Mutational analysis of a nanobody designed against a molybdopterin synthase subunit

The target is the sulfur carrier subunit of molybdopterin synthase from Acidobacteriota, or possibly one domain of it. The site considered here combines a helical surface with an adjoining strand and loop.

Target sequence: MKVNVLFFGATADLVGSRAFETSLPETSVAADVISLLRAKYPNLRDRKLLVAVNEQYVGENTRLSNGDQLAVFTPVSGG

Starting nanobody (VHH) sequence: QVQLQESGGGLVQAGGSLRLSCAASGHTDVLFYMGWFRQAPGKEREFVGAIRLNSGSTSYADSVKDRFTISRDNAKNTVYLEMNNLKPEDTAVYYCAASVLPSPALRRPSYAYYWGQGTQVTVSS

The two are predicted to dock like this:
Amino acid sequence: MKVNVLFFGATADLVGSRAFETSLPETSVAADVISLLRAKYPNLRDRKLLVAVNEQYVGENTRLSNGDQLAVFTPVSGG
Amino acid sequence: QVQLQESGGGLVQAGGSLRLSCAASGHTDVLFYMGWFRQAPGKEREFVGAIRLNSGSTSYADSVKDRFTISRDNAKNTVYLEMNNLKPEDTAVYYCAASVLPSPALRRPSYAYYWGQGTQVTVSS
């Protein structure tokens, strides 16, 4: 399946990109995307990452579907 | 930024044995699986076997089950493929592969994120 990964704010700065598309096994969950991102972007290896699927925060075991939009964030201190 | 380097390939008589090694270097903490695929002339790359790095759990293609064994070095990021009772149909280029996905076992080439250069194994009759 294919999914779109979007980066916002500080996360976009860390990776040097705003988005990319990737292919994943049909059984993939949100945690698989997190692991892929840490492999693809060294600056994310040691950071806590939060994932929103289709604009809703999800747990790590949430199953993904073809065409999903994944927004990836690093937690920030409240303001 | 992981590099995989295979070694141990060569020419062997049918019924013989070989041991392949795959050394992983770089940011190896991102890896969840390592394994072996092979490609015979005129054929697609096929699964041979894989090991889950955190548990040591192994899986094998049916064609090599009971003849091939995958193991790892506890002190190194190195995975081995022990091949016994080799047959001419085992002749292929053997590729080390690594997956960064924790969920699916490394059973398909499309699941691999990193690949080695390959090492030739030739089994003569």

On the target, S23 and L24 lie in the strand and P25, T27, S28 and V29 in the loop. The helical part mixes nonpolar residues (A31, L36, A39, P42) with polar and charged ones (D32, S35, R38, K40, R45). Numbering runs sequentially along each chain and follows no antibody scheme.

Each design is made from the best one so far, called the template, and compared with it. The structures and binding effects described, however plausible, are computed predictions and have not been measured.

1. If the CDR1 mutation D29M were made, binding to the target would probably be improved. The starting nanobody cannot be placed reliably on the target, so there are no earlier contacts to compare, and the new methionine finds no consistent partner. The mutation exchanges a negative charge for a flexible nonpolar side chain, but the contacts do not explain the gain. This design becomes the template.

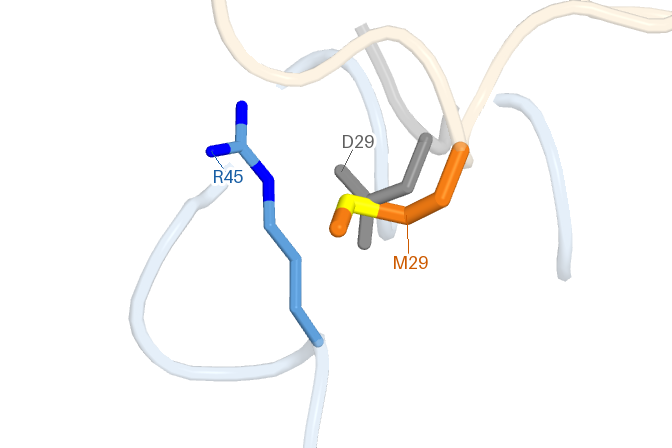
Binder mutation D29M is shown near target R45, with the old side chain in gray, the new one in orange and the target in blue. In every panel, a dashed line is a polar contact in that particular model; a bond that most other predictions lack is treated as absent in the text.

2. The binder is altered by P104I in CDR3, and its predicted grip on the target is thereby tightened. The proline rests against target P25 alone, whereas isoleucine touches both P25 and T27. The branched side chain plausibly covers more of this target loop, although freeing the backbone from the proline ring may also contribute. P104I is carried forward with D29M.

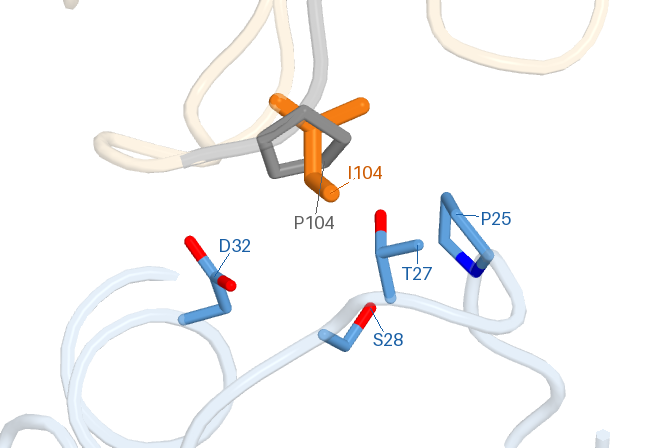
Binder mutation P104I is shown with target P25, T27, S28 and D32.

3. The modeled complex suggests that L101Y in CDR3 greatly loosens binding relative to the template. Leucine lies against target P25 and D32, and tyrosine keeps both while also reaching L36. The contacts alone therefore do not account for the loss. The larger, stiffer side chain may be hard to accommodate in this particular template, which retains its leucine.

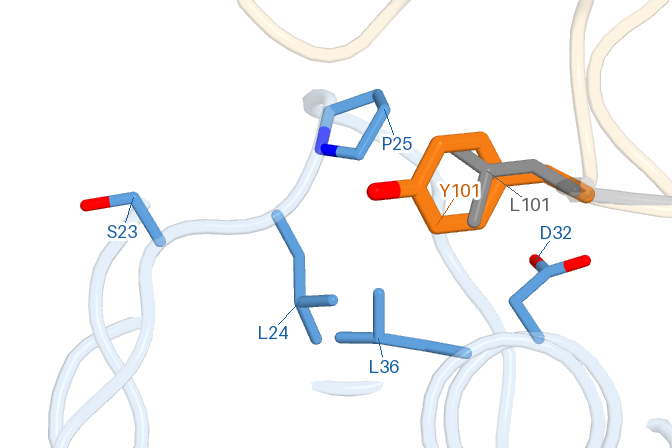
Binder mutation L101Y is shown with target S23, L24, P25, D32 and L36.

4. If the binder takes on P102N in CDR3, its engagement with the target will likely be severely impaired. Proline fits against A31, D32 and S35 on the target helix. Asparagine gives up that packing and leaves a backbone hydrogen bond to D32. This bond appears to be poor compensation for a compact ring that both covers the helix and restrains the binder loop. The proline is kept.

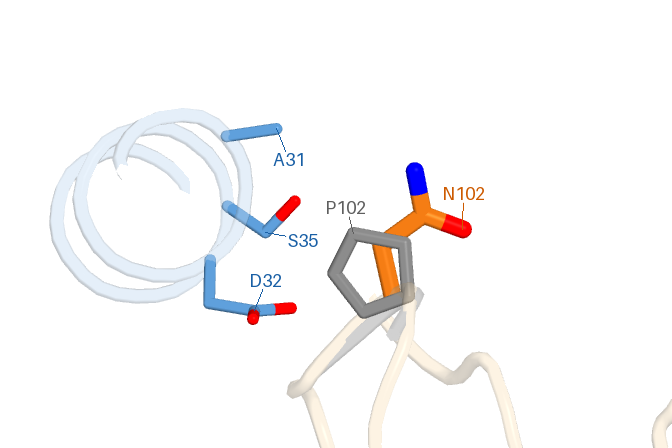
Binder mutation P102N is shown with target A31, D32 and S35.

5. With F32L in CDR1, the binder is predicted to grip the target far worse. The phenylalanine contacts target S35 in the template, while the leucine design yields no dependable binding arrangement. Leucine is also hydrophobic, so the size or flat shape of the ring may be what matters, either against the target or in supporting the binder's own loops. The template is unchanged.

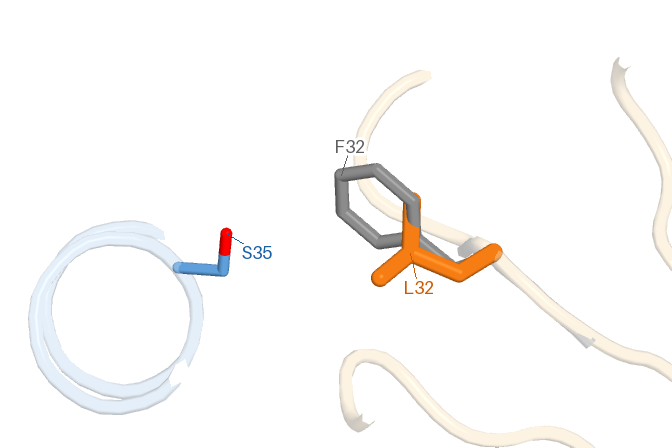
Binder mutation F32L is laid onto the template's pose beside target S35.

6. If V30W were introduced into CDR1, binding would probably be badly compromised. Valine sits against target A39, a pairing of two small nonpolar side chains. Tryptophan loses that contact and lies against target R38 and R45 instead. The indole may be too large for the space by the alanine, and reaching the arginines from this position does not appear to repay the loss. The valine stays.

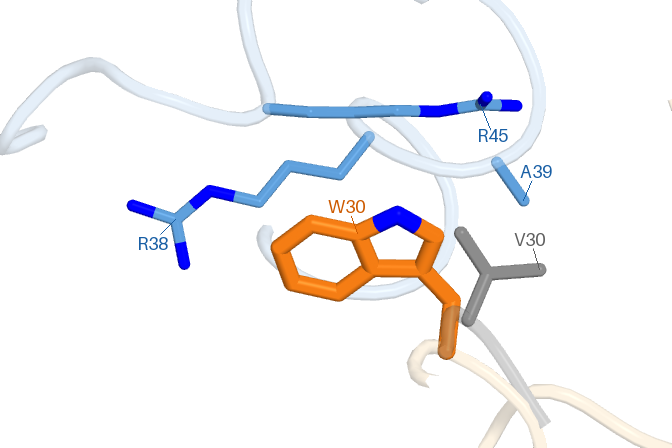
Binder mutation V30W is shown with target R38, A39 and R45.

7. The binder is altered by S103N, Y111F and Y113F, all in CDR3, and its modeled grip is greatly loosened. Like serine, N103 hydrogen-bonds to target D32 through both backbone and side chain, and it adds packing against target V29 and D32. F111 preserves the contact with target P25, while F113 keeps target L36 but loses A39. Binder P102 also parts from target A31. The bulkier asparagine or the missing tyrosine hydroxyls could shift the loop, but their effects cannot be separated. None of these mutations is retained.

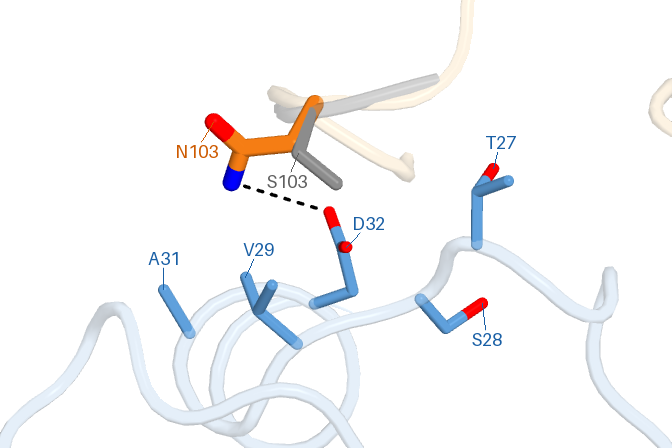
Binder mutation S103N is shown with target T27, S28, V29, A31 and D32.

8. The modeled complex suggests that F32K in CDR1 makes binding much looser than in the template. Where phenylalanine rests against target S35, lysine only grazes it. Since leucine also fares poorly here, the new charge is unlikely to be the whole cause, and loss of the aromatic ring is the simpler inference. Phenylalanine remains in place.

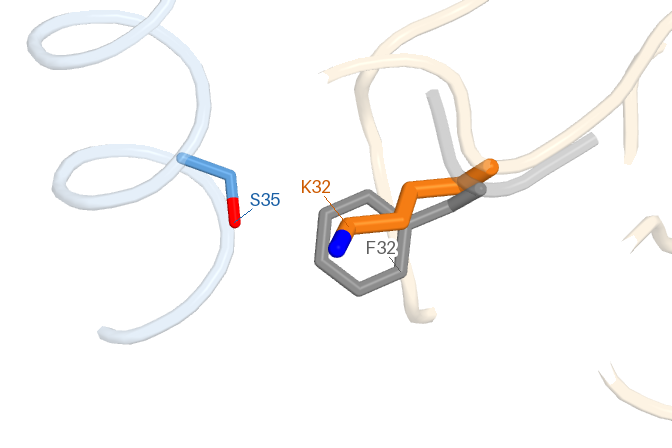
Binder mutation F32K is shown with target S35.

9. If the binder takes on S103D in CDR3, its engagement will likely be strongly impaired. Serine forms backbone and side-chain hydrogen bonds with target D32, whereas the aspartate design cannot be positioned with confidence. A hydroxyl can donate a hydrogen bond to a carboxylate, but a second carboxylate normally cannot and would repel it. This is a likely reason for the loss, and the serine is kept.

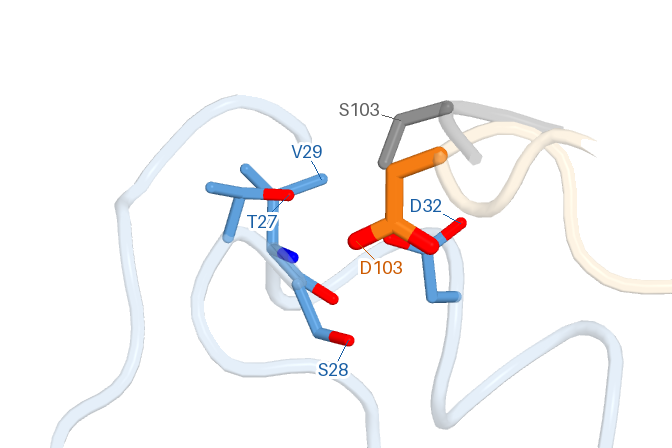
Binder mutation S103D is laid onto the template's pose with target T27, S28, V29 and D32.

10. With M29W in CDR1 and L101Y and P109E in CDR3, the binder is expected to grip the target better. Unlike methionine, W29 lies against target R38 and R45, and binder H27 gains a contact with target P42. Y101 again adds target L36 to the leucine's contacts with P25 and D32, while binder position 109 has no lasting contact before or after. An indole suits arginine, offering both a broad surface and possible cation–π attraction, but no single mutation can be credited. L101Y alone was strongly unfavorable in design 3, so its cost is apparently either removed or outweighed here. All three mutations enter the template.

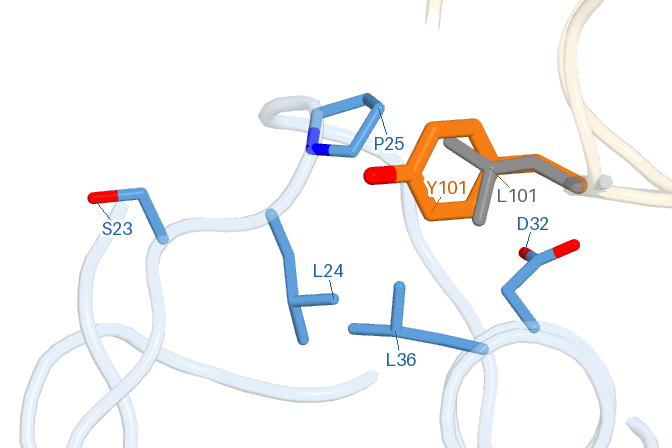
Binder mutation L101Y, one of this design's three, is shown with target S23, L24, P25, D32 and L36.

11. If V100I, S103E and Y111W were made together in CDR3, binding would probably be heavily compromised. In the template, V100 touches target L36 and A39, S103 hydrogen-bonds to target D32, and Y111 meets target P25. The new design has no reliable placement. Glutamate facing D32 is a reasonable suspect given the result with aspartate, although either of the other enlarged side chains could crowd the interface. The template stands.

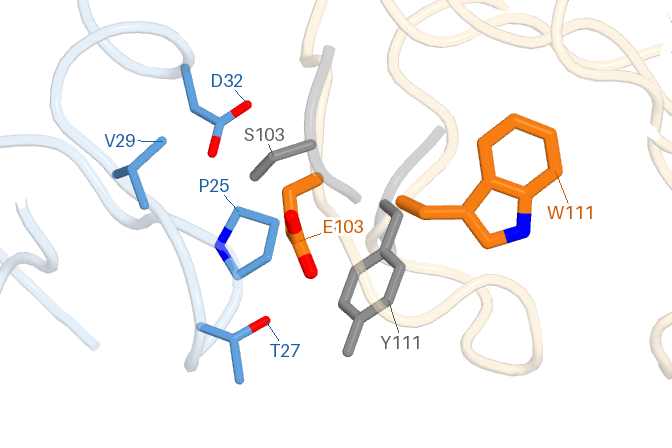
Binder mutations S103E and Y111W are laid onto the template's pose with target P25, T27, V29 and D32.

12. The binder is altered by R52K in CDR2, and its computed grip stays about as it was. Neither arginine nor lysine makes a persistent contact with the target. The exchange also conserves the positive charge, which is consistent with the lack of a clear effect. The mutation is not adopted.

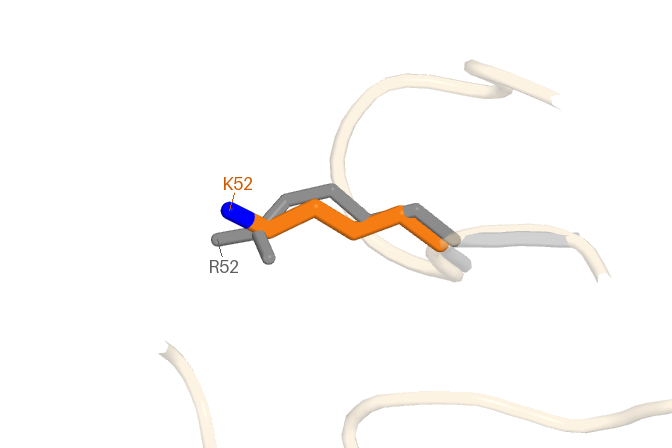
Binder mutation R52K is shown, with no target residue near enough to be drawn.

13. The modeled complex suggests that W29F in CDR1 loosens binding relative to the template. Tryptophan spans target R38 and R45, whereas phenylalanine reaches only R45. Because this mutation is made alone, it supports a contribution from the tryptophan itself, probably because the fused rings are wide enough to meet both arginines. W29 is retained.

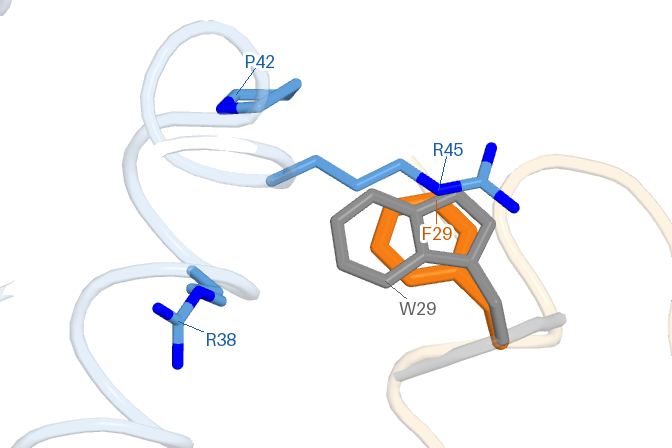
Binder mutation W29F is shown with target R38, P42 and R45.

14. If the binder takes on N54S in CDR2, its engagement will likely be more or less preserved. One small polar residue replaces another, and neither holds a steady contact with the target. Together with design 12, this suggests that these CDR2 positions contribute little to the interface. The template keeps its asparagine.

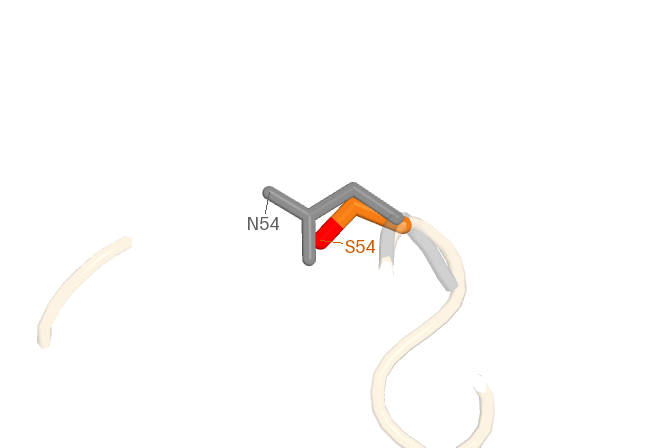
Binder mutation N54S is shown, with no target residue close enough to appear.

15. With H27N in CDR1 and R52K and N54S in CDR2, the binder is predicted to grip the target about as well as the template does. Histidine rests on target P42, which asparagine merely brushes, and the two CDR2 positions still lack a regular partner. As each CDR2 mutation is roughly neutral alone, the histidine's contact appears to be of minor importance. These mutations are not carried forward.

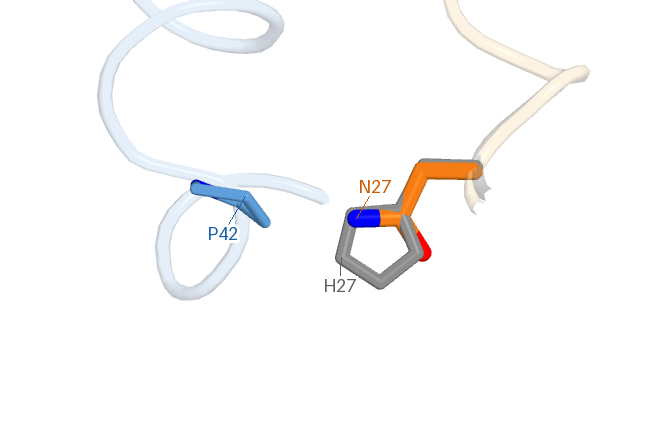
Binder mutation H27N is shown with target P42.

16. If I104V were made in CDR3, binding would probably be all but untouched. The shorter valine keeps the isoleucine's contact with target P25 but loses T27. This qualifies the reading of design 2, since proline also touches only P25. The earlier gain may owe more to replacing proline with a branched nonpolar residue than to reaching T27. Isoleucine remains in the template.

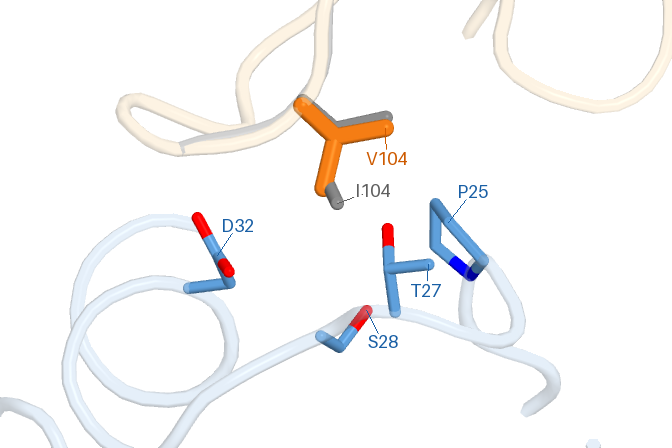
Binder mutation I104V is shown with target P25, T27, S28 and D32.

The best design overall is design 10, which differs from the starting nanobody by D29W, L101Y, P104I and P109E. It is predicted to bind far better than the start, and its interface is modeled with confidence.

Final sequence: QVQLQESGGGLVQAGGSLRLSCAASGHTWVLFYMGWFRQAPGKEREFVGAIRLNSGSTSYADSVKDRFTISRDNAKNTVYLEMNNLKPEDTAVYYCAASVYPSIALRRESYAYYWGQGTQVTVSS

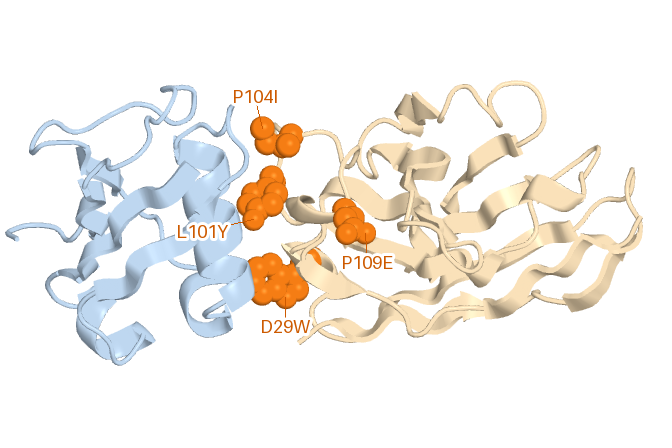
The whole final complex is shown with the target in pale blue, the binder in pale orange and the side chains that differ from the start as orange spheres.

The predictions favor a binder whose CDR3 surrounds a polar contact at target D32 with close packing. Binder S103 supplies the hydrogen bonds, and a small, neutral donor appears best suited there. Beside it, binder P102 sets a compact ring against target A31, D32 and S35, and a branched nonpolar residue at 104, either isoleucine or valine, covers target P25. Binder V100 and Y113 meet target L36, Y111 meets P25, and Y101 touches both. The needs of positions 100, 111 and 113 are not tested singly, and tyrosine at 101 is supported only in combination with W29 and E109.

In CDR1, the predictions favor a broad aromatic side chain at 29 against target R38 and R45, and a small nonpolar one at 30 against target A39. They also favor keeping binder F32, although it is not among the final interface contacts. Binder positions 27, 52 and 54 tolerate the conservative mutations tried. The changes to avoid, on the same computed evidence, are an acidic residue at 103, loss of the proline at 102 or the aromatic ring at 32, a bulky residue at 30, and a smaller ring in place of the tryptophan at 29.